# Minibinder variants against VspR

A phenylalanine set among leucines and charged side chains marks the helical site considered here on the transcriptional regulator VspR from Alteromonadales. The binder is a 63-residue minibinder with two helices joined by a loop. All structures and outcomes come from computation, and none has been confirmed by experiment.

Target sequence, possibly a single domain: MKLNFLIAQIVSVENFDNFSALELRAAFLVLHEDKSLCPVEARRFCYAELIKLVRRNWLKKIKSNKTGAVSYKKTALFNAEKILPETTGSMIEKPNLLPHPEKVKAPLLSRLNRYKKELLISFGELEEYEQLSQVHPELNEQLQDKYNQAREQNSALLGKIKAIENLFNPVSKP

Starting binder: MSARRRRINRRKRRRARALTIQYLQGSPDNGDQAPASRRLLAEIMRLNRQLREIWDQSRREAQ

This is the structural model for those sequences.
């Protein structure tokens, strides 16, 4: 599958999953060194690349019934090793009266800050379940189930945070 | 869970919370704090794994 090399880098990050089109665009613009990119054209470009993966069932589009928010989840067919990175279509020119590049990063930074706050809350929740389990041993089985659910959510949250941080500070592995 | 284990567990929880507060305050405003932020996150993740292991062990011992 042929993808733009920056989009290929982003989606190849193991923990970059369950993401919105806005998050993909934000990551693309962080990695793109030309700060003059038009946010509207970047949105169109990133969405066109995203749809290549959806058409091949490498990503599944998921719409939340609760908020209507759309996210994309990697399927078992997703294989980063079969991506053919290319430079075509990475040139998106910006009109003279364009928004500042920092505004395009704001949704990804907002999401990271939200996850950081949720992480603090999650550790507080885990602590409370442990304390309640000690004080009320008759609730132990119910509290163990709640603790296990909260622990899974906490670990998933840490994974999401790591993925976003890797996009801001990409580490060259090879 | 023994009193020693509870004291260690409480210390690790306090540490994880303190690091999370410090991590939250370290905004990704594109300063040269990326390595420090990465080290904070790695330590939080390490403590989270240790806290999960302590809980799992205590659960098995209660059976």
């Amino acid at each position: 599958m042929k993808l733009n090399f920056l989009i290929a880098q982003i989606v190849s990050v193991e923990n970059f999953d369950n993401f919105s089109a806005l998050e993909l665009r934000a990551a693309f613009l962080v990695l793109h060194e030309d700060k003059s990119l038009c946010p509207v054209e970047a949105r169109r470009f990133c969405y066109a690349e995203l749809i290549k993966l959806v058409r091949r069932n490498w990503l599944k589009k998921i719409k939340s019934n609760k908020t209507g928010a759309v996210s994309y989840k990697k399927t078992a067919l997703f294989n980063a090793e079969k991506i053919l990175p290319e430079t075509t279509g990475s040139m998106i020119e910006k009109p003279n009266l364009l928004p500042h590049p920092e505004k395009v990063k704001a949704p990804l930074l907002s999401r990271l800050n939200r996850y950081k706050k949720e992480l603090l809350i999650s550790f507080g929740e885990l602590e409370e379940y442990e304390q309640l389990s000690q004080v009320h041993p008759e609730l132990n089985e119910q509290l163990q189930d709640k603790y296990n659910q909260a622990r899974e959510q906490n670990s998933a949250l840490l994974g999401k945070i790591k993925a976003i941080e890797n996009l801001f500070n990409p580490v060259s592995k090879p | 869970m023994s009193a020693r284990r509870r004291r260690i567990n409480r210390r690790k929880r306090r540490r994880a919370r303190a690091l999370t507060i410090q991590y939250l305050q370290g905004s990704p405003d594109n300063g040269d704090q990326a390595p420090a932020s990465r080290r904070l996150l790695a330590e939080i993740m390490r403590l989270n794994r240790q806290l999960r292991e302590i809980w799992d062990q205590s659960r098995r011992e209660a059976q």

Each candidate is made from the best design so far, called the reference, and ranked against it. Replacements are always in the binder. The starting design is the first reference, and its position on the target is uncertain.

## Side chains along the two binder helices

Y23V, in helix 1, is predicted to underperform the reference. It trades a large aromatic ring for a short, branched side chain that is less at home in a helix. Neither design can be placed reliably on the target, so no particular contact accounts for the drop, and the binder keeps Y23.

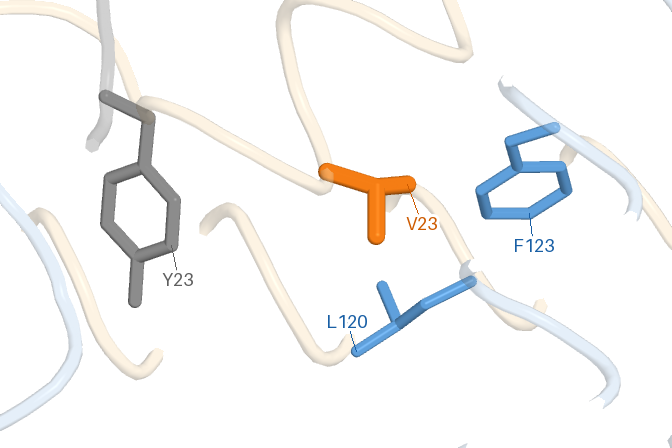
Y23V near target L120 and F123, with the old binder laid onto the new pose, the old side chain gray, the new one orange and target residues blue. In every panel, a dashed line is a polar contact in that particular model; the description keeps to bonds found in a majority of the models.

I44F, in helix 2, is expected to weaken the complex with the target. The side chain stays hydrophobic but becomes larger and flatter. The binder's placement is still unsettled, which leaves the cause open, and I44 stays.

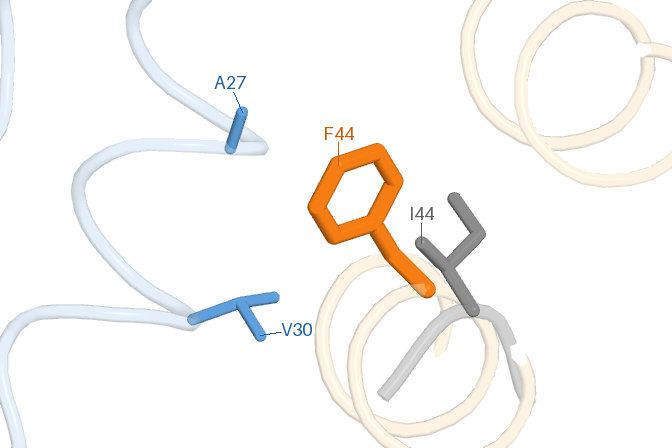
I44F near target A27 and V30, with the old binder laid onto the new pose.

Carrying R52N, the binder is predicted to bind far better than the reference. It now has a well-defined pose, in which N52 on helix 2 lies against target R151 and hydrogen bonds to both R151 and S155. A plausible reading is that a short, neutral amide suits this spot better than a second positive charge. This candidate becomes the reference.

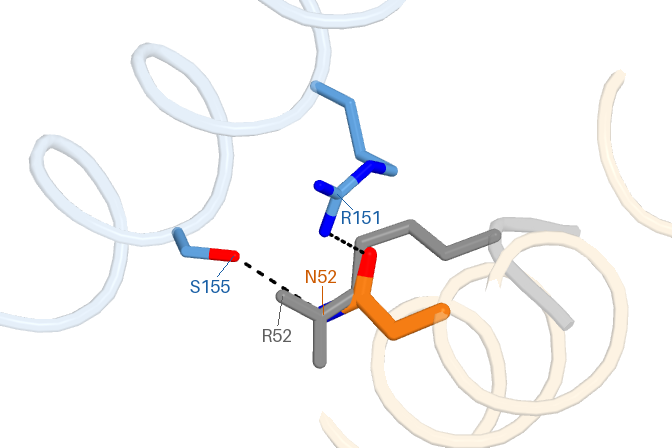
R52N with target R151 and S155.

The set R13L/R38K/N52R roughly matches the reference in the prediction. On helix 1, L13 still touches target L126 but loses the arginine's salt bridge to E130 and hydrogen bond to Y147, while binder N9 picks up hydrogen bonds to both. On helix 2, K38 only grazes target E165, and R52 brings positive charge back beside target R151. The contacts do not explain why restoring arginine costs so little, and its penalty may depend on the surrounding sequence. The set is not kept.

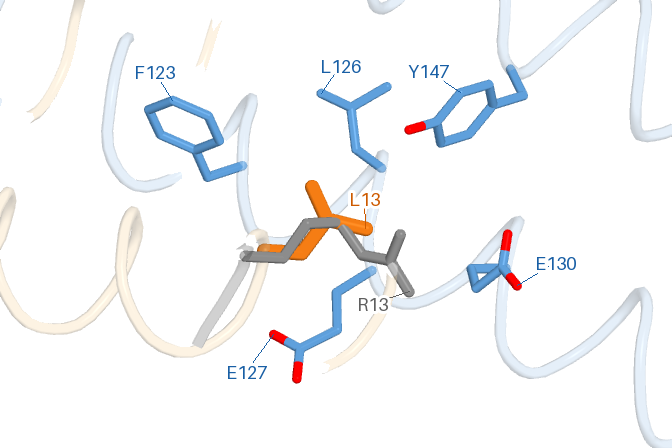
R13L with target F123, L126, E127, E130 and Y147.

W55Y is expected to weaken the complex. Late in helix 2, the tryptophan covers target Q144, Y147, N148 and R151 and forms a hydrogen bond with N148. Tyrosine loses that bond and the Q144 contact, suggesting that this patch favors the breadth and the ring NH of an indole. The binder retains W55.

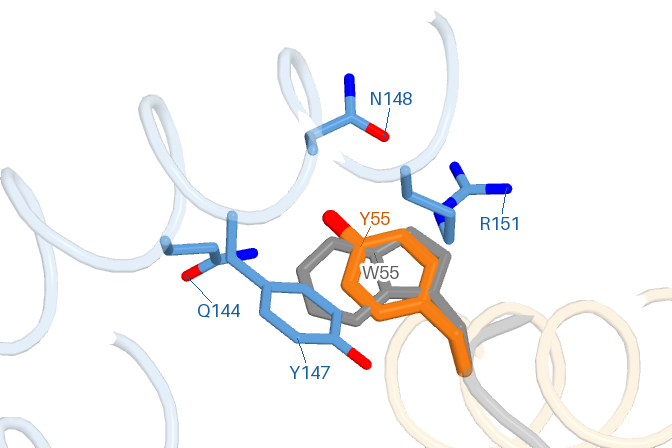
W55Y with target Q144, Y147, N148 and R151, the old binder overlaid on the new pose.

With R10P/L24F/I44L, modelled binding is far worse than for the reference. The pose shifts: binder F24 misses target L120, which the leucine reached, and binder N52 loses its hydrogen bond to target R151. Position 44 still meets target F123. Binder R10 had only marginal contacts, but proline there could distort helix 1. No single replacement can be blamed, and all three are dropped.

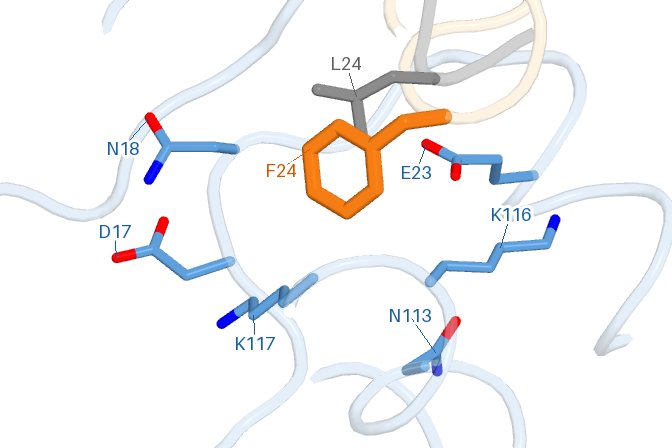
L24F with target D17, N18, E23, N113, K116 and K117, the old binder overlaid on the new pose.

## Around target K116, L120 and K162

L24M alone is computed to rank about level with the reference. Near the end of helix 1, methionine rests on target K116, K117 and L120 just as leucine does. Either side chain seems to suit a surface made of a leucine and the hydrocarbon stems of two lysines. The reference is unchanged.

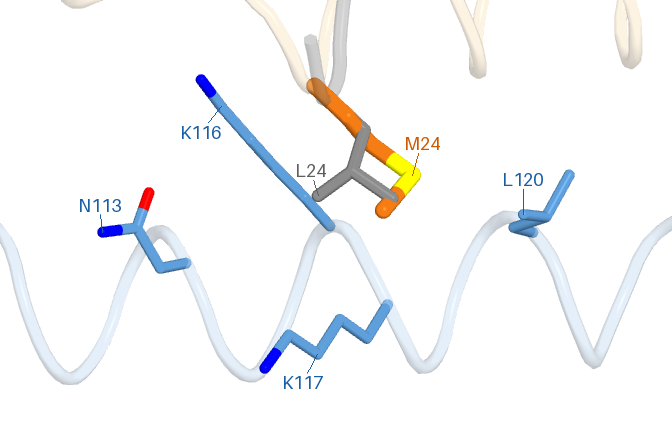
L24M with target N113, K116, K117 and L120.

R17M/L24M/R59Q is expected to strengthen the complex. On helix 1, M17 keeps the arginine's contacts with target L120 and F123 and adds G124, while position 24 has the same partners as before. On helix 2, Q59 removes a positive charge near target R151 and just brushes Q144. Binder D29 also comes into contact with target K105. Since L24M makes little difference alone, the gain probably involves a more hydrophobic fit at 17, less repulsion at 59, or both. All three replacements enter the reference.

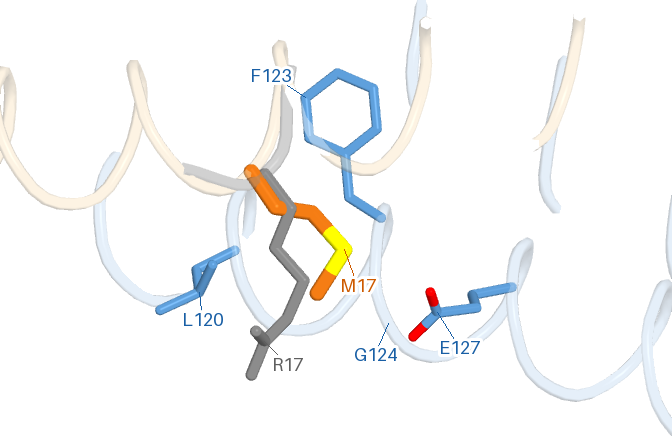
R17M with target L120, F123, G124 and E127.

Carrying M45S, the binder is predicted to bind much like the reference. The helix 2 methionine leans on target K162, whereas serine only skims L158, and binder D29 loses touch with target K105. These contacts appear dispensable here, but without a gain M45 stays.

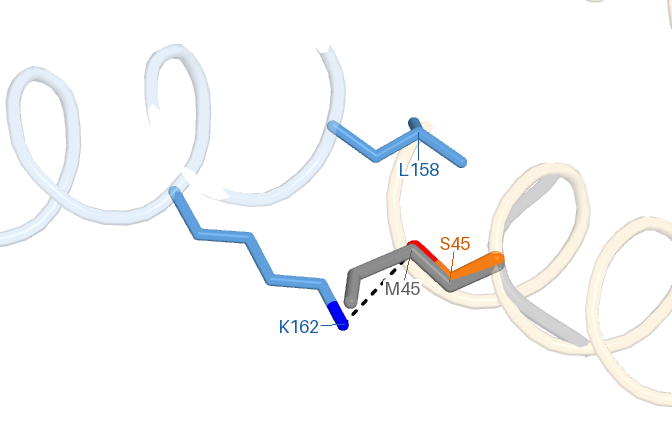
M45S with target L158 and K162, the old binder superposed on the new pose.

In predicted standing, Y23F about equals the reference. The ring still sits against target K116, I161 and E165, and the backbone hydrogen bond to K116 survives. Only the hydroxyl's bond to E165 goes, so that bond seems to add little to the ring's packing. The reference keeps its tyrosine.

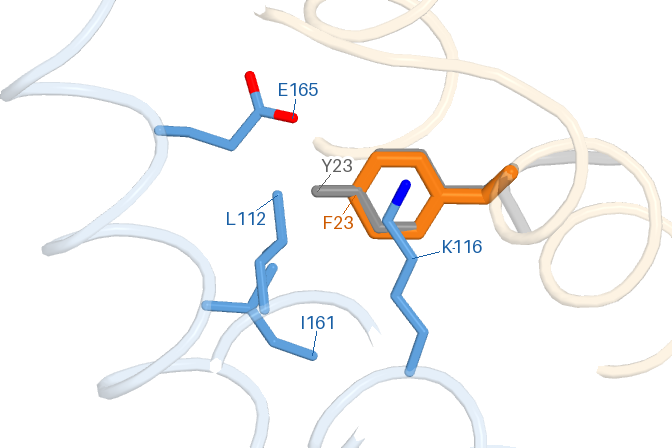
Y23F with target L112, K116, I161 and E165.

## Polar contacts along helix 2

R38V is expected to weaken the complex greatly. Near the start of helix 2, the arginine touches target N169, and with valine the binder no longer has a dependable pose. That modest contact hardly explains so large a fall. Lysine was tolerated here in an earlier set, so length, positive charge or helix preference may matter. R38 is retained.

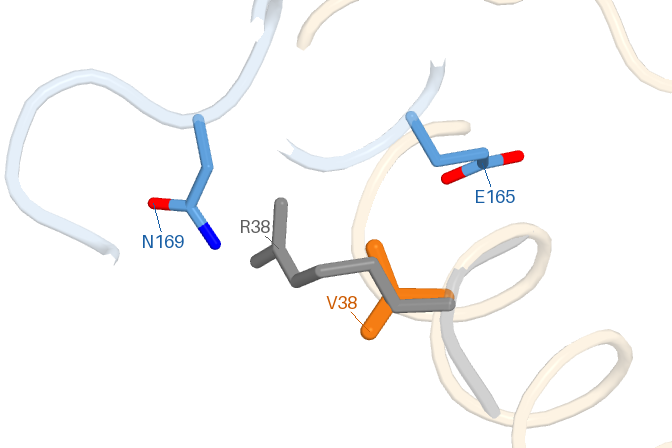
R38V with target E165 and N169, the variant laid onto the earlier design's pose.

With N52D, computed binding is about the same as for the reference. Aspartate stays against target R151 and forms a salt bridge with it, but gives up the hydrogen bond to S155. One polar interaction seems to offset the other at nearly the same side-chain size. N52 remains in the reference.

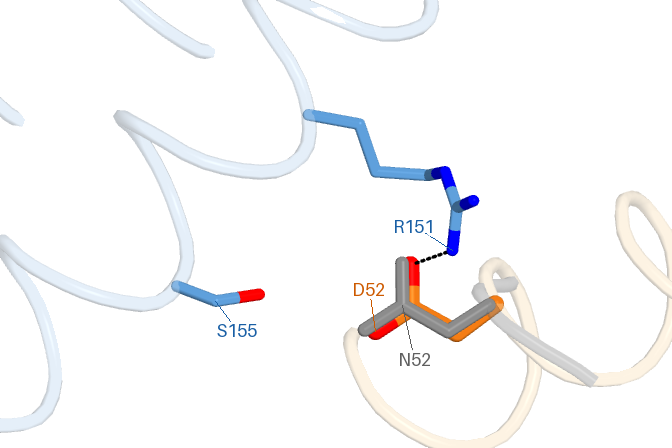
N52D with target R151 and S155.

R6K/R10E/N52F is predicted to underperform the reference by a wide margin. On helix 1, K6 preserves the contact with target Q134, and E10 gains a hydrogen bond to it. Binder F52 still meets target R151 but cannot hydrogen bond to S155. Further away, binder R13 loses target L126 and Y147 while gaining a salt bridge to E127, and binder M17 loses target L120. A bulky ring in a polar spot is a plausible cause, although it is not tested alone. The set is discarded.

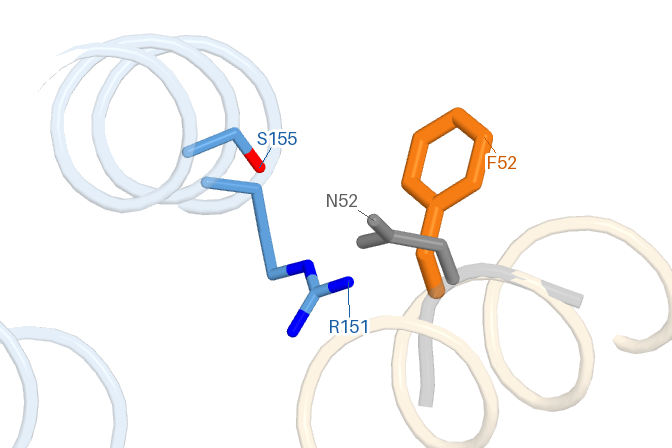
N52F with target R151 and S155.

## The loop and its flanking helices

M24N/D29Y/W55H is expected to leave the complex much weaker. Binder N24 hydrogen bonds to the backbone of target K116 but abandons K117 and L120. In the loop, Y29 retains target L109 and F168 without the aspartate's salt bridge to K105. Binder H55 keeps the hydrogen bond to target N148 yet covers less of that patch than tryptophan. With losses at all three positions, their shares cannot be separated, and none of the replacements is kept.

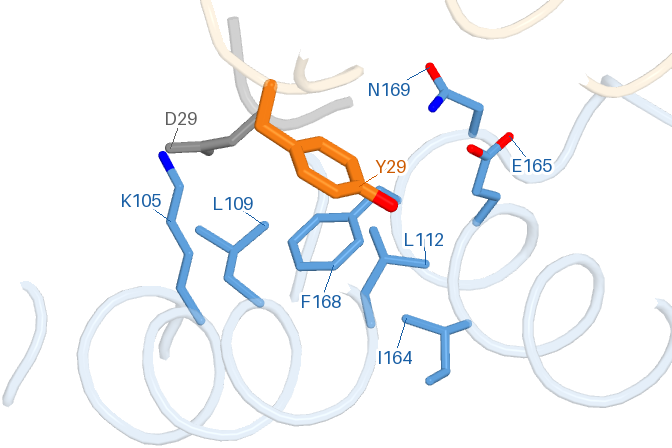
D29Y with target K105, L109, L112, I164, E165, F168 and N169.

Carrying M24S/D29V/L41H, the binder is modelled to bind far worse than the reference. Its S24 scarcely reaches target K116, and its V29 keeps only target F168, again losing the K105 salt bridge. On helix 2, H41 stays on target I161 and K162 and hydrogen bonds to the backbone of L158, but loses E165. Thinner packing around the loop and the missing charge pair may both contribute. The reference stands.

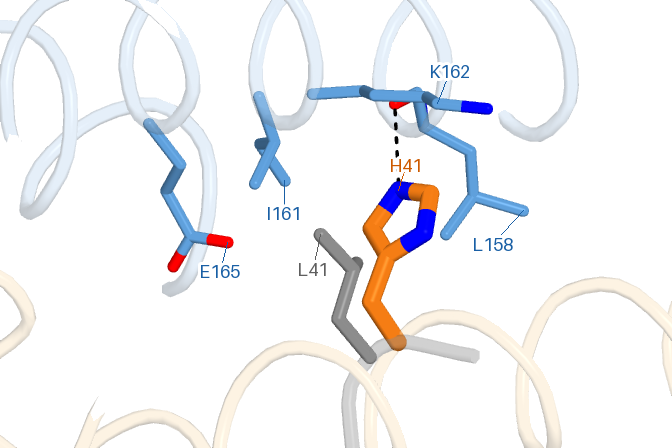
L41H with target L158, I161, K162 and E165.

R13I/M24Y/N48Q is computed to rank below the reference, and the binder adopts a different pose. Its R13 had lain across target F123, L126 and E127, with polar links to E130 and Y147, whereas isoleucine finds no lasting partner. Binder Y24 retains only target K116. On helix 2, Q48 meets target F123 and L126 in place of the asparagine's S155 and L158. The rearrangement obscures each replacement's role, and the set is dropped.

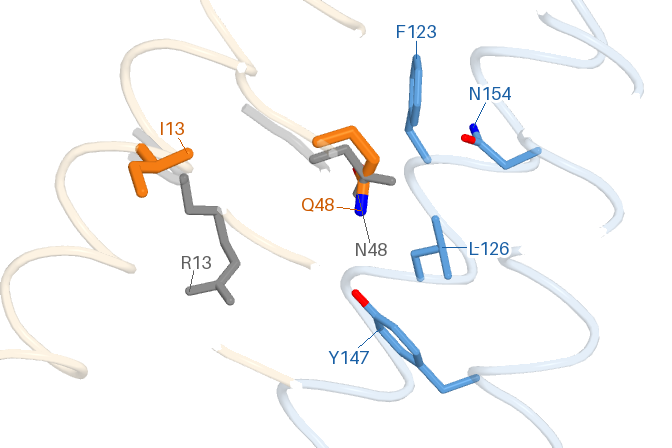
N48Q and R13I with target F123, L126, Y147 and N154, the old binder laid onto the new pose.

G26V is expected to strengthen the complex. This loop position makes the same backbone hydrogen bond to target K116 with either residue, so the contacts do not explain the gain. Valine allows fewer backbone conformations than glycine and might steady the loop. The candidate becomes the reference.

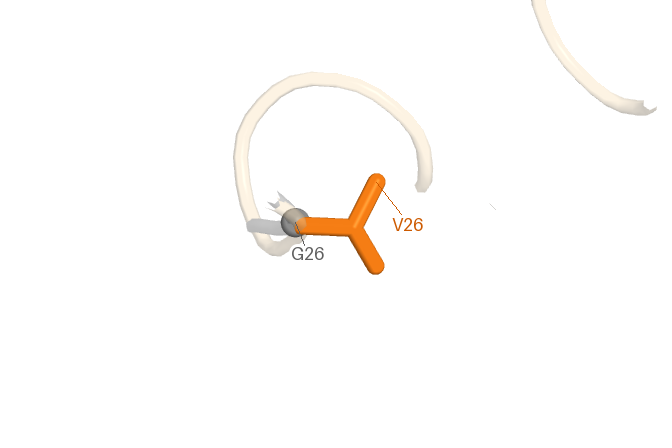
G26V, with no target residue close enough to be drawn.

With T20D/N48H/W55S, predicted binding is far worse, and the binder cannot be placed with confidence. In the reference, T20 on helix 1 rests on target L119 and L120, an unpromising setting for a charged aspartate. Binder N48 hydrogen bonds to target N154 and S155, which histidine may not reproduce, and serine cannot cover the surface that W55 does. Any of these could contribute, and none is carried forward.

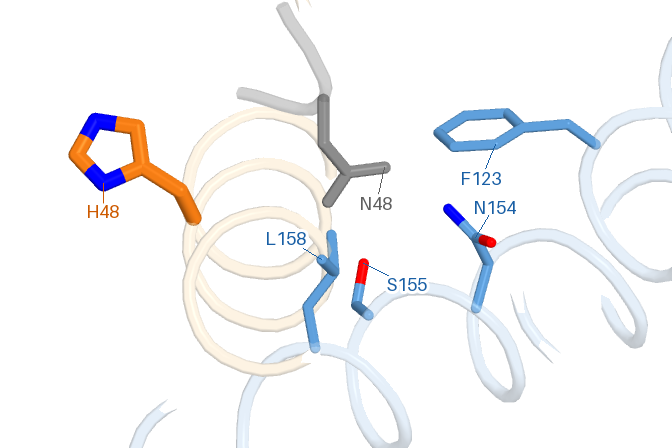
N48H with target F123, N154, S155 and L158, the variant laid onto the earlier design's pose.

## The whole interface

The best design of the series carries R17M/L24M/G26V/R52N/R59Q. It ranks far above the start, and its interface is predicted with confidence.

Final binder: MSARRRRINRRKRRRAMALTIQYMQVSPDNGDQAPASRRLLAEIMRLNRQLNEIWDQSQREAQ

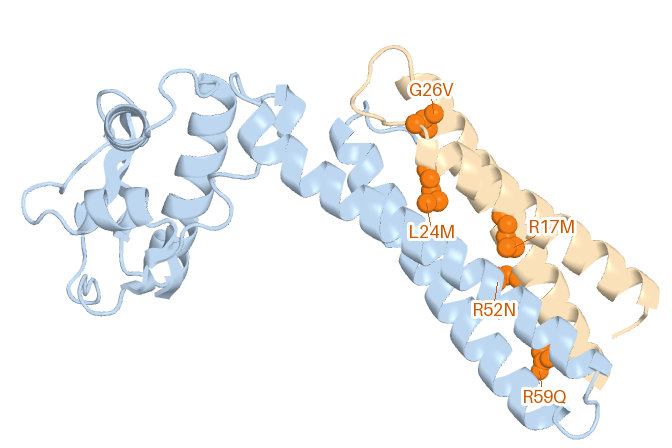
The final complex, with the target pale blue, the binder pale orange and side chains that differ from the start as orange spheres.

The predictions favor a largely nonpolar face over target L119, L120 and F123, supplied by binder A16, M17, T20, I21, M24 and I44. Leucine serves about as well as methionine at 24. Binder position 23 suits an aromatic ring, with or without a hydroxyl, and joins L41 against target I161 and E165. In the model, salt bridges border this face, linking binder R13, R14 and D29 to target E130, E127 and K105 respectively, though none is tested alone.

Beside target R151 and S155, the predictions favor a short polar side chain, asparagine or aspartate, at binder position 52, with N48 adding hydrogen bonds nearby. They also prefer tryptophan to tyrosine at 55, valine to glycine at 26 and arginine to valine at 38, while 45 tolerates serine. Positive charge facing target R151 is best avoided, although one set tolerates it. On the weaker evidence of combined replacements, the predictions also disfavor proline in helix 1, a bulky ring at 52, small polar residues at 24 and loss of the aspartate at 29.